# Editing an antibody against the ATP synthase epsilon chain

On the epsilon chain of bacterial ATP synthase, this antibody Fv covers a surface of β-strands and adjoining loops. The strands expose a tyrosine and several aliphatic side chains, with acidic and polar residues around them.

Target sequence: MAEAKKTIHLELITPSEIAIHRDVYSIIAPGIDGYLGILPGHTNLITSLKPGKLILKFGEEEKVLRIGSGYLEVTPAQVILLTEFVKVSEEEREEMEKWAIEYEPHE

Starting design: VH: QVQLVQSGAEVKKPGASVKVSCKGSGYIFSNSLMHWVRQAPGQRLEWIGEINTQNGRTKYNQKFKGRVTLTVDISASTAYMELSSLRSEDTAVYYCARFELRRLELIWGQGTLVTVSS VL: DVVMTQSPLSLPVTPGEPASISCRSSQSLLEGLGTNFLNWYLQKPGQSPQLLIYGISKRASGVPDRFSGSGSGTDFTLKISRVEAEDVGVYYCMQLTLDGVTFGQGTKVEIK

A model of the two together, with the target as the first chain:
Amino acid sequence: MAEAKKTIHLELITPSEIAIHRDVYSIIAPGIDGYLGILPGHTNLITSLKPGKLILKFGEEEKVLRIGSGYLEVTPAQVILLTEFVKVSEEEREEMEKWAIEYEPHE
Amino acid sequence: QVQLVQSGAEVKKPGASVKVSCKGSGYIFSNSLMHWVRQAPGQRLEWIGEINTQNGRTKYNQKFKGRVTLTVDISASTAYMELSSLRSEDTAVYYCARFELRRLELIWGQGTLVTVSS
Amino acid sequence: DVVMTQSPLSLPVTPGEPASISCRSSQSLLEGLGTNFLNWYLQKPGQSPQLLIYGISKRASGVPDRFSGSGSGTDFTLKISRVEAEDVGVYYCMQLTLDGVTFGQGTKVEIK
Repeated sequence: MAEAKKTIHLELITPSEIAIHRDVYSIIAPGIDGYLGILPGHTNLITSLKPGKLILKFGEEEKVLRIGSGYLEVTPAQVILLTEFVKVSEEEREEMEKWAIEYEPHE
Repeated sequence: QVQLVQSGAEVKKPGASVKVSCKGSGYIFSNSLMHWVRQAPGQRLEWIGEINTQNGRTKYNQKFKGRVTLTVDISASTAYMELSSLRSEDTAVYYCARFELRRLELIWGQGTLVTVSS
Repeated sequence: DVVMTQSPLSLPVTPGEPASISCRSSQSLLEGLGTNFLNWYLQKPGQSPQLLIYGISKRASGVPDRFSGSGSGTDFTLKISRVEAEDVGVYYCMQLTLDGVTFGQGTKVEIK
């Protein structure tokens, strides 16, 4: 009997846009002291982020987003990533809008 | 329920130091950013600094750098702010505030009045 | 270093009237030079500040819809469509960045 592959619930928040609310298999983020790899079951963490690449794994695909400065909070329930901006390739821009459509406001 | 409970009011003479405590409950204390903010009578709110309660990393408002020290005692779930070389203009209510990342919200303690008088 | 400037500093109102408070940042919050996180707080007499609006325009939990926030770039506004007696106090805009926190001077709203 195969177990379901574990995911991380990611909330990506920017000040001026609808946050992304998605399950992902892994997160690689540009921490202030170097890149961080977050997998399901990662221990609790709060840290600053510097501008750099945010890498999200979805099934067989990886998506690379360029983000600004921000914060990363990891808890057992979710990962919250706050960043001042997100820049994507032209191709990924359409997918990013699709991710935002799936967002449901926190409250 | 998140609560921040601060130590009681203090009266100090110029040149002394004060250490204000802030005990947190209702959340994972060691996974937070704790800010300190003060408000002199009739004045605006003024940020003092922050401490990462997990690793002790600090940031200070340059106005206070050299006079302020932020520390934590994780086992006691308590953050401390120590301000040295007190002057009369340091008379203020001092607040601790926990950073809640999702809404960029500061969740505030009740405040500690520090009075500096000769 | 970001300076936040509020206007007016004193705002006497009659209950039921609208009120509007302006906040200006010395740097654009949308140009990517720092975090674009502008919040509004209300400090009632003898109390700690209470969050009203976060992220420029989002109401905090339990905040009535008579409060609204708007703005972009360097200019931000808090509006109260119909002021009530419980709304008296000092209103602060606040920018939270990775370099620290900056508050406006405050706007005292009081009943005429």

Numbering is sequential along each chain. Antibody residues always carry the prefix VH or VL, and unprefixed residues belong to the target. All structures and changes in binding are computational predictions, unconfirmed by experiment.

At the start, VH Asn31, VH Asn52 and VH Gln54 hydrogen-bond to the target backbone from Asn44 to Ile46. CDR-H3 covers Tyr71 and Leu82, while VL Phe37 rests against Pro15, Leu82 and Thr83. Salt bridges join VH Arg57 to Asp33 and VH Arg102 to Glu11. Each round edits the baseline, the best design so far, and is compared with it.

Round 1. VL Leu98→Phe, in CDR-L3, gives a poorer predicted binder. The leucine lies against Ser69, whereas the phenylalanine meets Ile32 in another target loop. The larger side chain apparently trades one contact for another without improving the fit. The baseline stands.

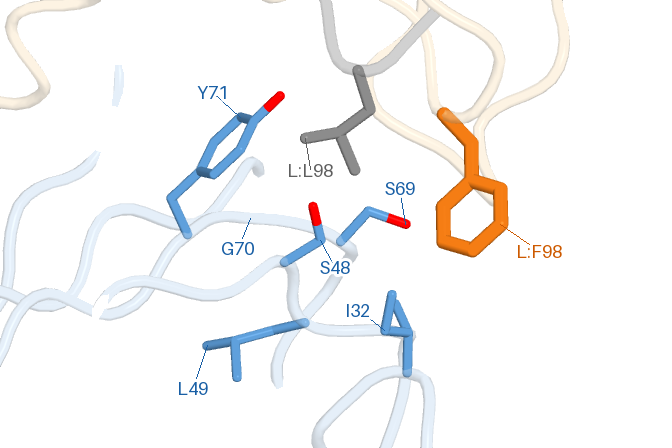
VL Leu98→Phe, with the old side chain in gray, the new in orange, and target residues including Ile32, Ser69 and Tyr71 in blue. Throughout, dashed lines are the polar contacts of just the one model drawn; the description keeps to bonds found in a majority of the models.

Round 2. With VH Leu104→Ala in CDR-H3, the design is a better predicted binder. Leucine presses against Leu82, which alanine only grazes. Reduced contact does not itself explain the gain, although a smaller side chain may relieve crowding. The edit joins the baseline.

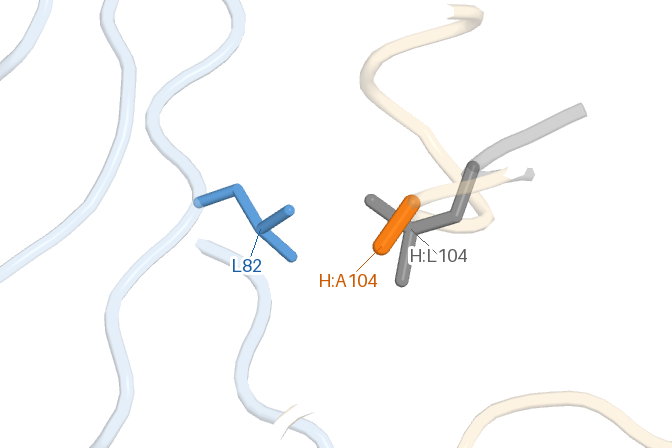
VH Leu104→Ala beside target Leu82.

Round 3. VH Leu101→Phe in CDR-H3 and VL Gly55→Trp in CDR-L2 together make a poorer predicted binder. VH Phe101 keeps Tyr71 and Glu73 and reaches Ile46, but gives up Leu72, Ile80 and Leu82. Where glycine hardly met Pro15, VL Trp55 covers Ile13 through Pro15 and Leu82. Elsewhere, the VL Thr35 backbone gains a hydrogen bond to Glu84, and VH Asn31 loses its bond to Ile46. The added bulk may disturb the fit, but neither edit can be singled out. Both are dropped.

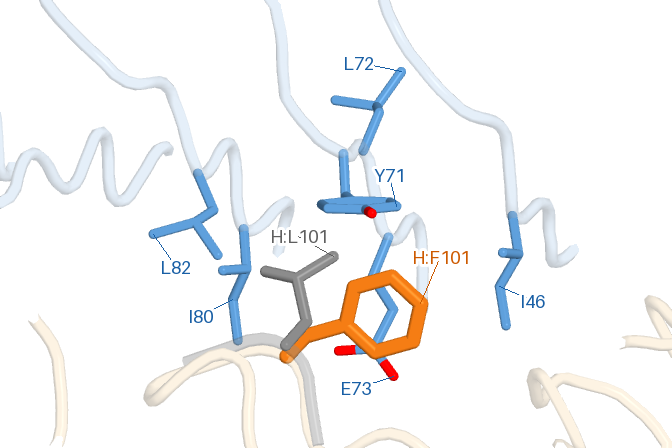
VH Leu101→Phe among target Ile46, Tyr71, Glu73, Ile80 and Leu82.

Round 4. Combining VL Leu30→Tyr in CDR-L1 with VL Leu98→Phe yields a better predicted binder. VL position 30 shifts its contact from Glu84 to Pro15. VL Phe98 retains the leucine's contact with Ser69 and extends across Gly70, Tyr71, Leu82 and Glu84. VH Glu50 and VH Lys59 gain hydrogen bonds to Tyr71, and VH Arg57 meets Ile32, while VH Leu101 leaves Leu72. The phenylalanine thus sits differently than in round 1, perhaps because VL Tyr30, VH Ala104 or both let it reach the hydrophobic strand surface. Both edits are carried forward.

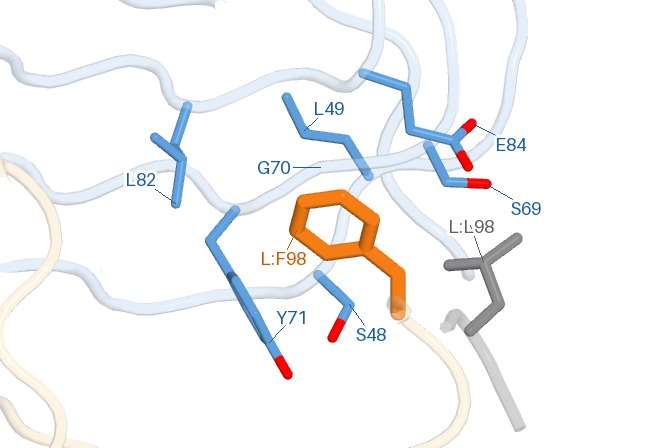
VL Leu98→Phe with target Ser69, Gly70, Tyr71, Leu82 and Glu84.

Round 5. The variant carrying VH Phe99→Leu in CDR-H3 and VL Leu33→Asp in CDR-L1 is a better predicted binder. VH Leu99 keeps Tyr71 but releases Leu82. VL position 33 stays peripheral, skimming Ser16, Ile18 and Val86 before and Phe85 afterward. VL Phe37 gains Ile13 and VL Phe98 gains Thr83, while VH Leu101 loses Ile46 and Ile80. The VL rings may settle more closely beside a slimmer CDR-H3, and aspartate may suit a position with little to bury, but these contributions are not separated. The baseline takes both edits.

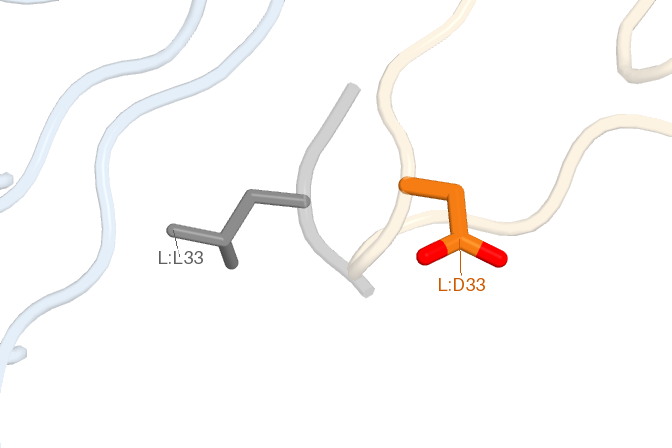
VL Leu33→Asp, with the old binder laid onto the new pose and no target residue near enough to draw.

Round 6. VH Ser32→Gly in CDR-H1, paired with VL Phe37→Met in CDR-L1, produces a far poorer predicted binder. VH position 32 only brushes Ile46 either way. VL Phe37 spans Ile13, Thr14, Pro15, Leu82 and Thr83, of which methionine keeps just Leu82. VH Glu50 and VH Leu99 also lose their packing against Tyr71, as does VH Gln54 against Ile46, although VH Arg98 gains a salt bridge to Glu73. Losing the broad, rigid ring is a plausible cause, but glycine's flexibility could contribute. Neither edit is kept.

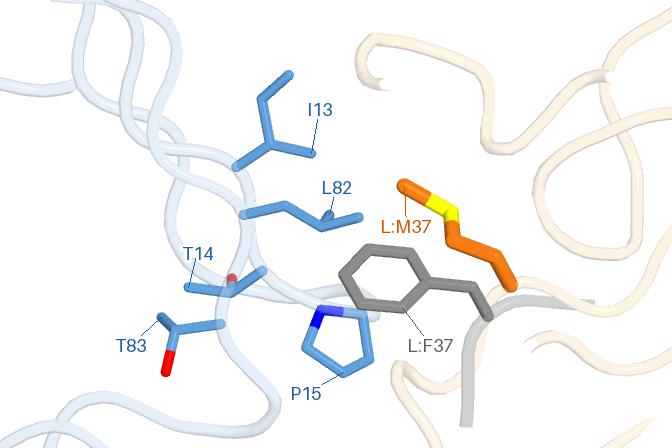
VL Phe37→Met against target Ile13, Thr14, Pro15, Leu82 and Thr83.

Round 7. After VL Gly55→Gln, the design is a comparable predicted binder. Glycine scarcely reaches Pro15, while glutamine hydrogen-bonds to the backbone of Thr14 and Glu17 and lies along Ser16 and Glu17. These bonds may only repay the cost of displacing water and ordering a flexible side chain. The baseline keeps glycine.

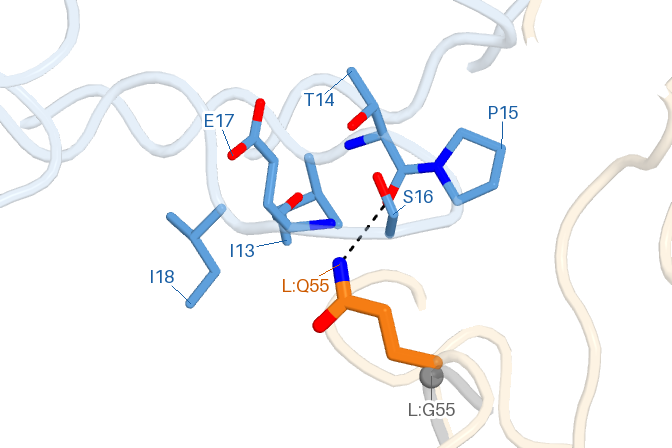
VL Gly55→Gln alongside target Ile13 through Ile18.

Round 8. VH Arg102→Gln in CDR-H3 and VL Phe98→Tyr result in a poorer predicted binder. Glutamine stays against Ile13, but replaces the Glu11 salt bridge with a hydrogen bond and loses Gln78 and Ile80. The tyrosine keeps Ser69 but turns to Ile32 and Ser48, leaving Gly70, Tyr71 and Leu82 through Glu84. VL Leu96 gains contact with Tyr71, while VH Glu50, VH Gln54 and VL Phe37 lose some packing. The missing charge, a poorly accommodated hydroxyl or both could be responsible. The pair is set aside.

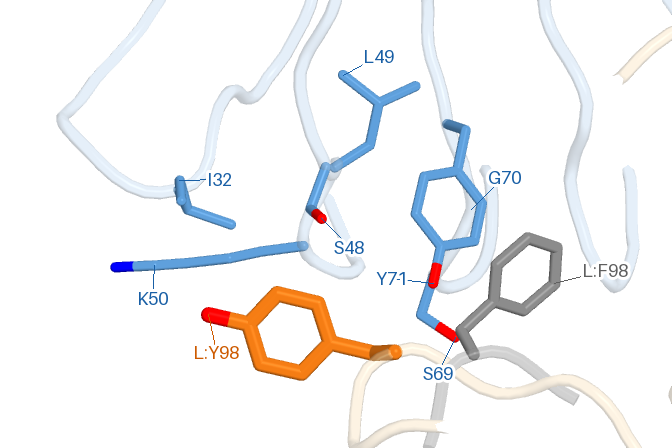
VL Phe98→Tyr near target Ile32, Ser48, Ser69 and Tyr71.

Round 9. VL Thr97→Ser, in CDR-L3, leaves a similar predicted binder. Threonine makes only glancing contact with Tyr71 and serine has no persistent partner, so the deleted methyl group probably contributes little. The baseline is unchanged.

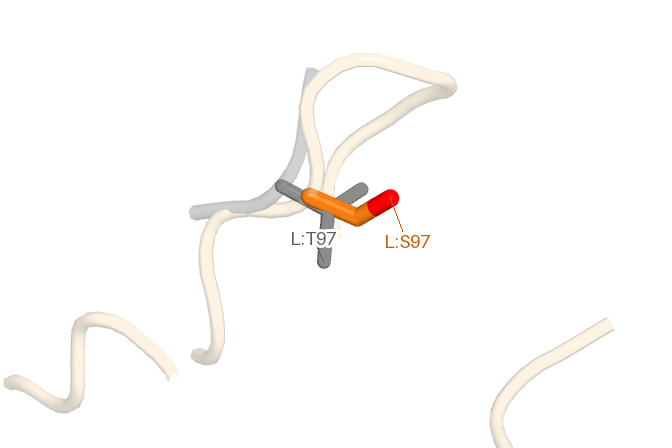
VL Thr97→Ser, with no target residue close enough to show.

Round 10. With VH Leu99→Asn, the antibody is a much poorer predicted binder. Leucine rests against Tyr71, which asparagine hardly reaches. VH Gln54 also loses Ile46, and VL Phe37 loses Ile13. Phenylalanine and leucine both supply nonpolar surface to the tyrosine ring, so an amide probably fits this site poorly. Leucine stays.

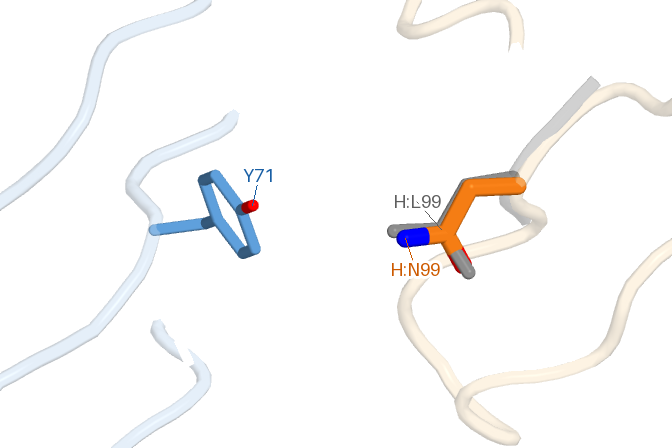
VH Leu99→Asn beside target Tyr71.

Round 11. VH Leu101→Asn gives a roughly equivalent predicted binder. Nonpolar contact with Tyr71 gives way to a hydrogen bond with Glu73. Unlike the amide at VH position 99, this one finds a polar partner, which may offset the lost packing. The edit is not retained.

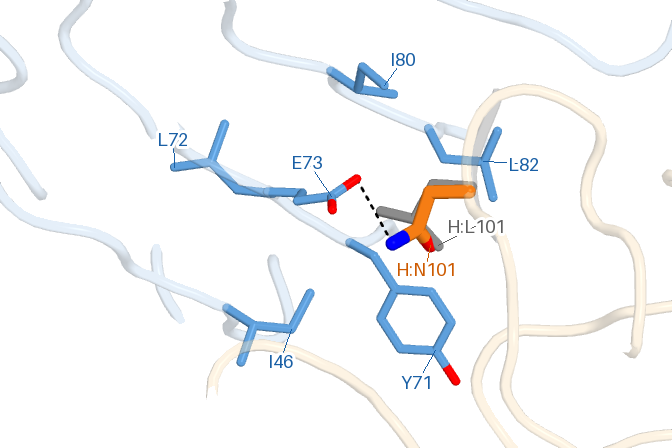
VH Leu101→Asn with target Tyr71, Glu73 and their neighbors.

Round 12. Together, VH Arg57→Asn in CDR-H2 and VL Phe37→Leu make a far poorer predicted binder. The salt bridge to Asp33 dwindles to a faint contact. Leucine holds Pro15 and Leu82 but misses Ile13, Thr14 and Thr83. VH Glu50 and VH Gln54 lose packing against Tyr71 and Ile46, respectively, while VH Leu101 gains Glu73. The resemblance to round 6 points toward the missing ring, though neither round isolates it. Both edits are discarded.

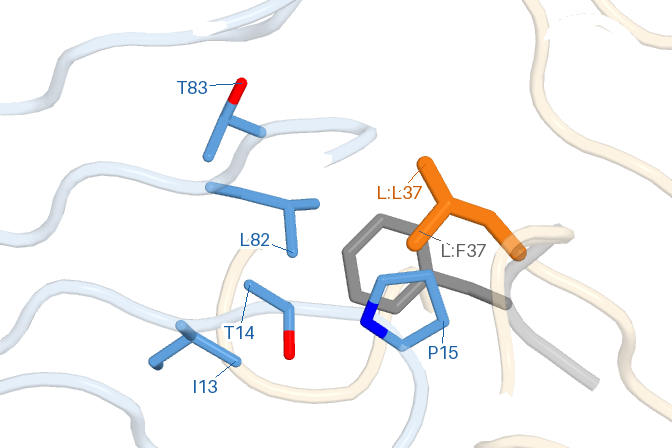
VL Phe37→Leu against target Ile13, Thr14, Pro15, Leu82 and Thr83.

Round 13. The VH Asn31→Trp variant, altered in CDR-H1, is a poorer predicted binder. Asparagine nestles along Asn44 to Ile46 and hydrogen-bonds to the backbone of Leu45, Ile46 and Val74. Tryptophan still touches Asn44 and Ile46 but forms none of those bonds. A new bond from VH Gln54 to the Ile46 backbone apparently cannot make up for the compact amide. Asparagine remains.

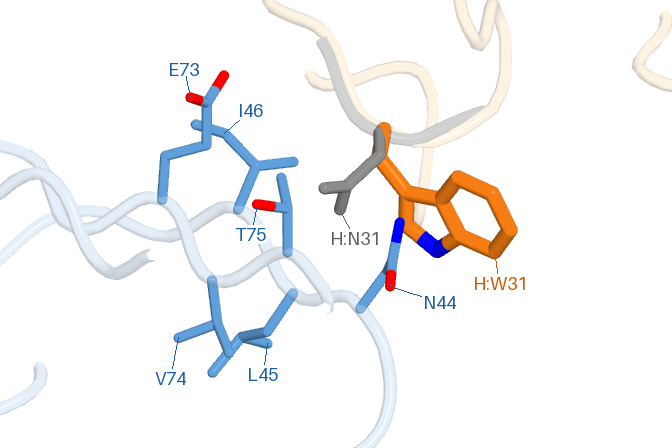
VH Asn31→Trp near target Asn44, Leu45, Ile46 and Val74.

Round 14. VH Ile28→Leu, in CDR-H1, yields about as good a predicted binder as the baseline. Marginal contact with Asn44 becomes closer, VH Gln54 bonds to the Ile46 backbone, and VL Leu29 meets Glu84. These additions bring no evident benefit, and the contacts do not show why. Isoleucine is kept.

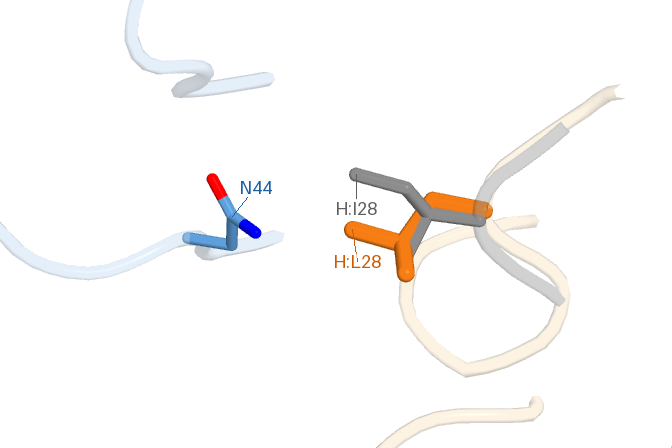
VH Ile28→Leu beside target Asn44.

Round 15. With VH Arg57→Ser, the design is a comparable predicted binder. Serine loses the Asp33 salt bridge and makes no lasting target contact, while VH Gln54 gains a bond to the Ile46 backbone. The bridge seems dispensable or readily compensated, which strengthens the inference that VL Phe37 drives the loss in round 12. The baseline stands.

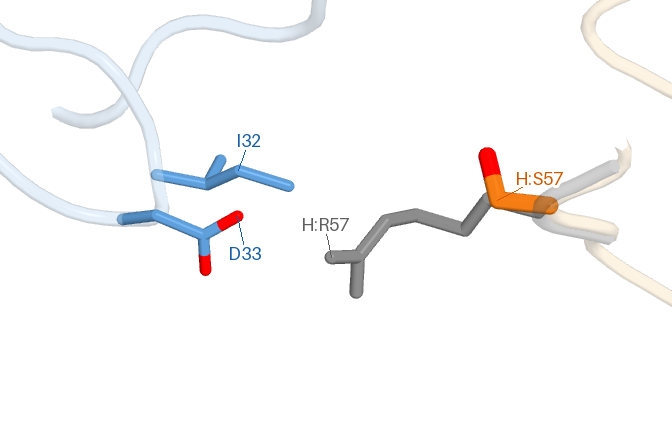
VH Arg57→Ser near target Ile32 and Asp33.

The best design overall comes from round 5 and is a far better predicted binder than the start, with a confidently modelled interface. It carries VH Phe99→Leu, VH Leu104→Ala, VL Leu30→Tyr, VL Leu33→Asp and VL Leu98→Phe.

Final design: VH: QVQLVQSGAEVKKPGASVKVSCKGSGYIFSNSLMHWVRQAPGQRLEWIGEINTQNGRTKYNQKFKGRVTLTVDISASTAYMELSSLRSEDTAVYYCARLELRRAELIWGQGTLVTVSS VL: DVVMTQSPLSLPVTPGEPASISCRSSQSLYEGDGTNFLNWYLQKPGQSPQLLIYGISKRASGVPDRFSGSGSGTDFTLKISRVEAEDVGVYYCMQLTFDGVTFGQGTKVEIK

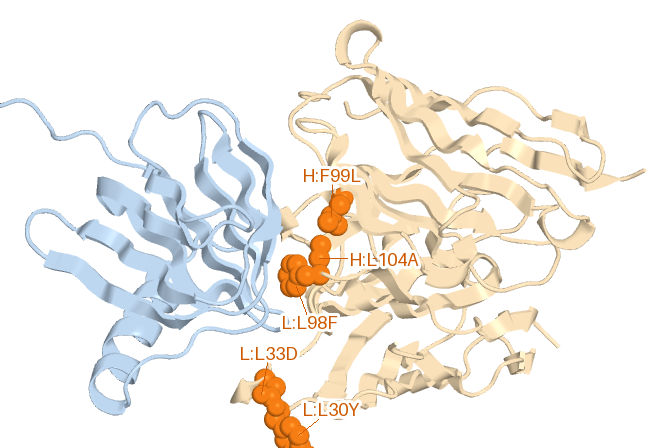
The final complex, with the target in pale blue, the antibody in pale orange, and side chains that differ from the start as orange spheres.

For this target, the predictions favor closely fitted nonpolar cover over Pro15, Tyr71 and Leu82. VL Phe37 and VL Phe98 provide broad rings, although the latter fits well only in company with other edits. VH position 99 calls for a hydrophobic side chain such as leucine, and VH position 104 does better with alanine than leucine. Around this core, the predictions favor the small amide of VH Asn31 against the target backbone and, less certainly, the positive charge of VH Arg102 near Glu11. VH Glu50 and VH Lys59 supply polar partners for Tyr71, but are not themselves varied.

The predictions argue against an amide at VH position 99, a bulky ring at VH position 31, and, on evidence from paired edits, aliphatic replacements for VL Phe37, tyrosine at VL position 98, or large rings at both VH position 101 and VL position 55. Extra contacts at the rim offer little expected gain in binding.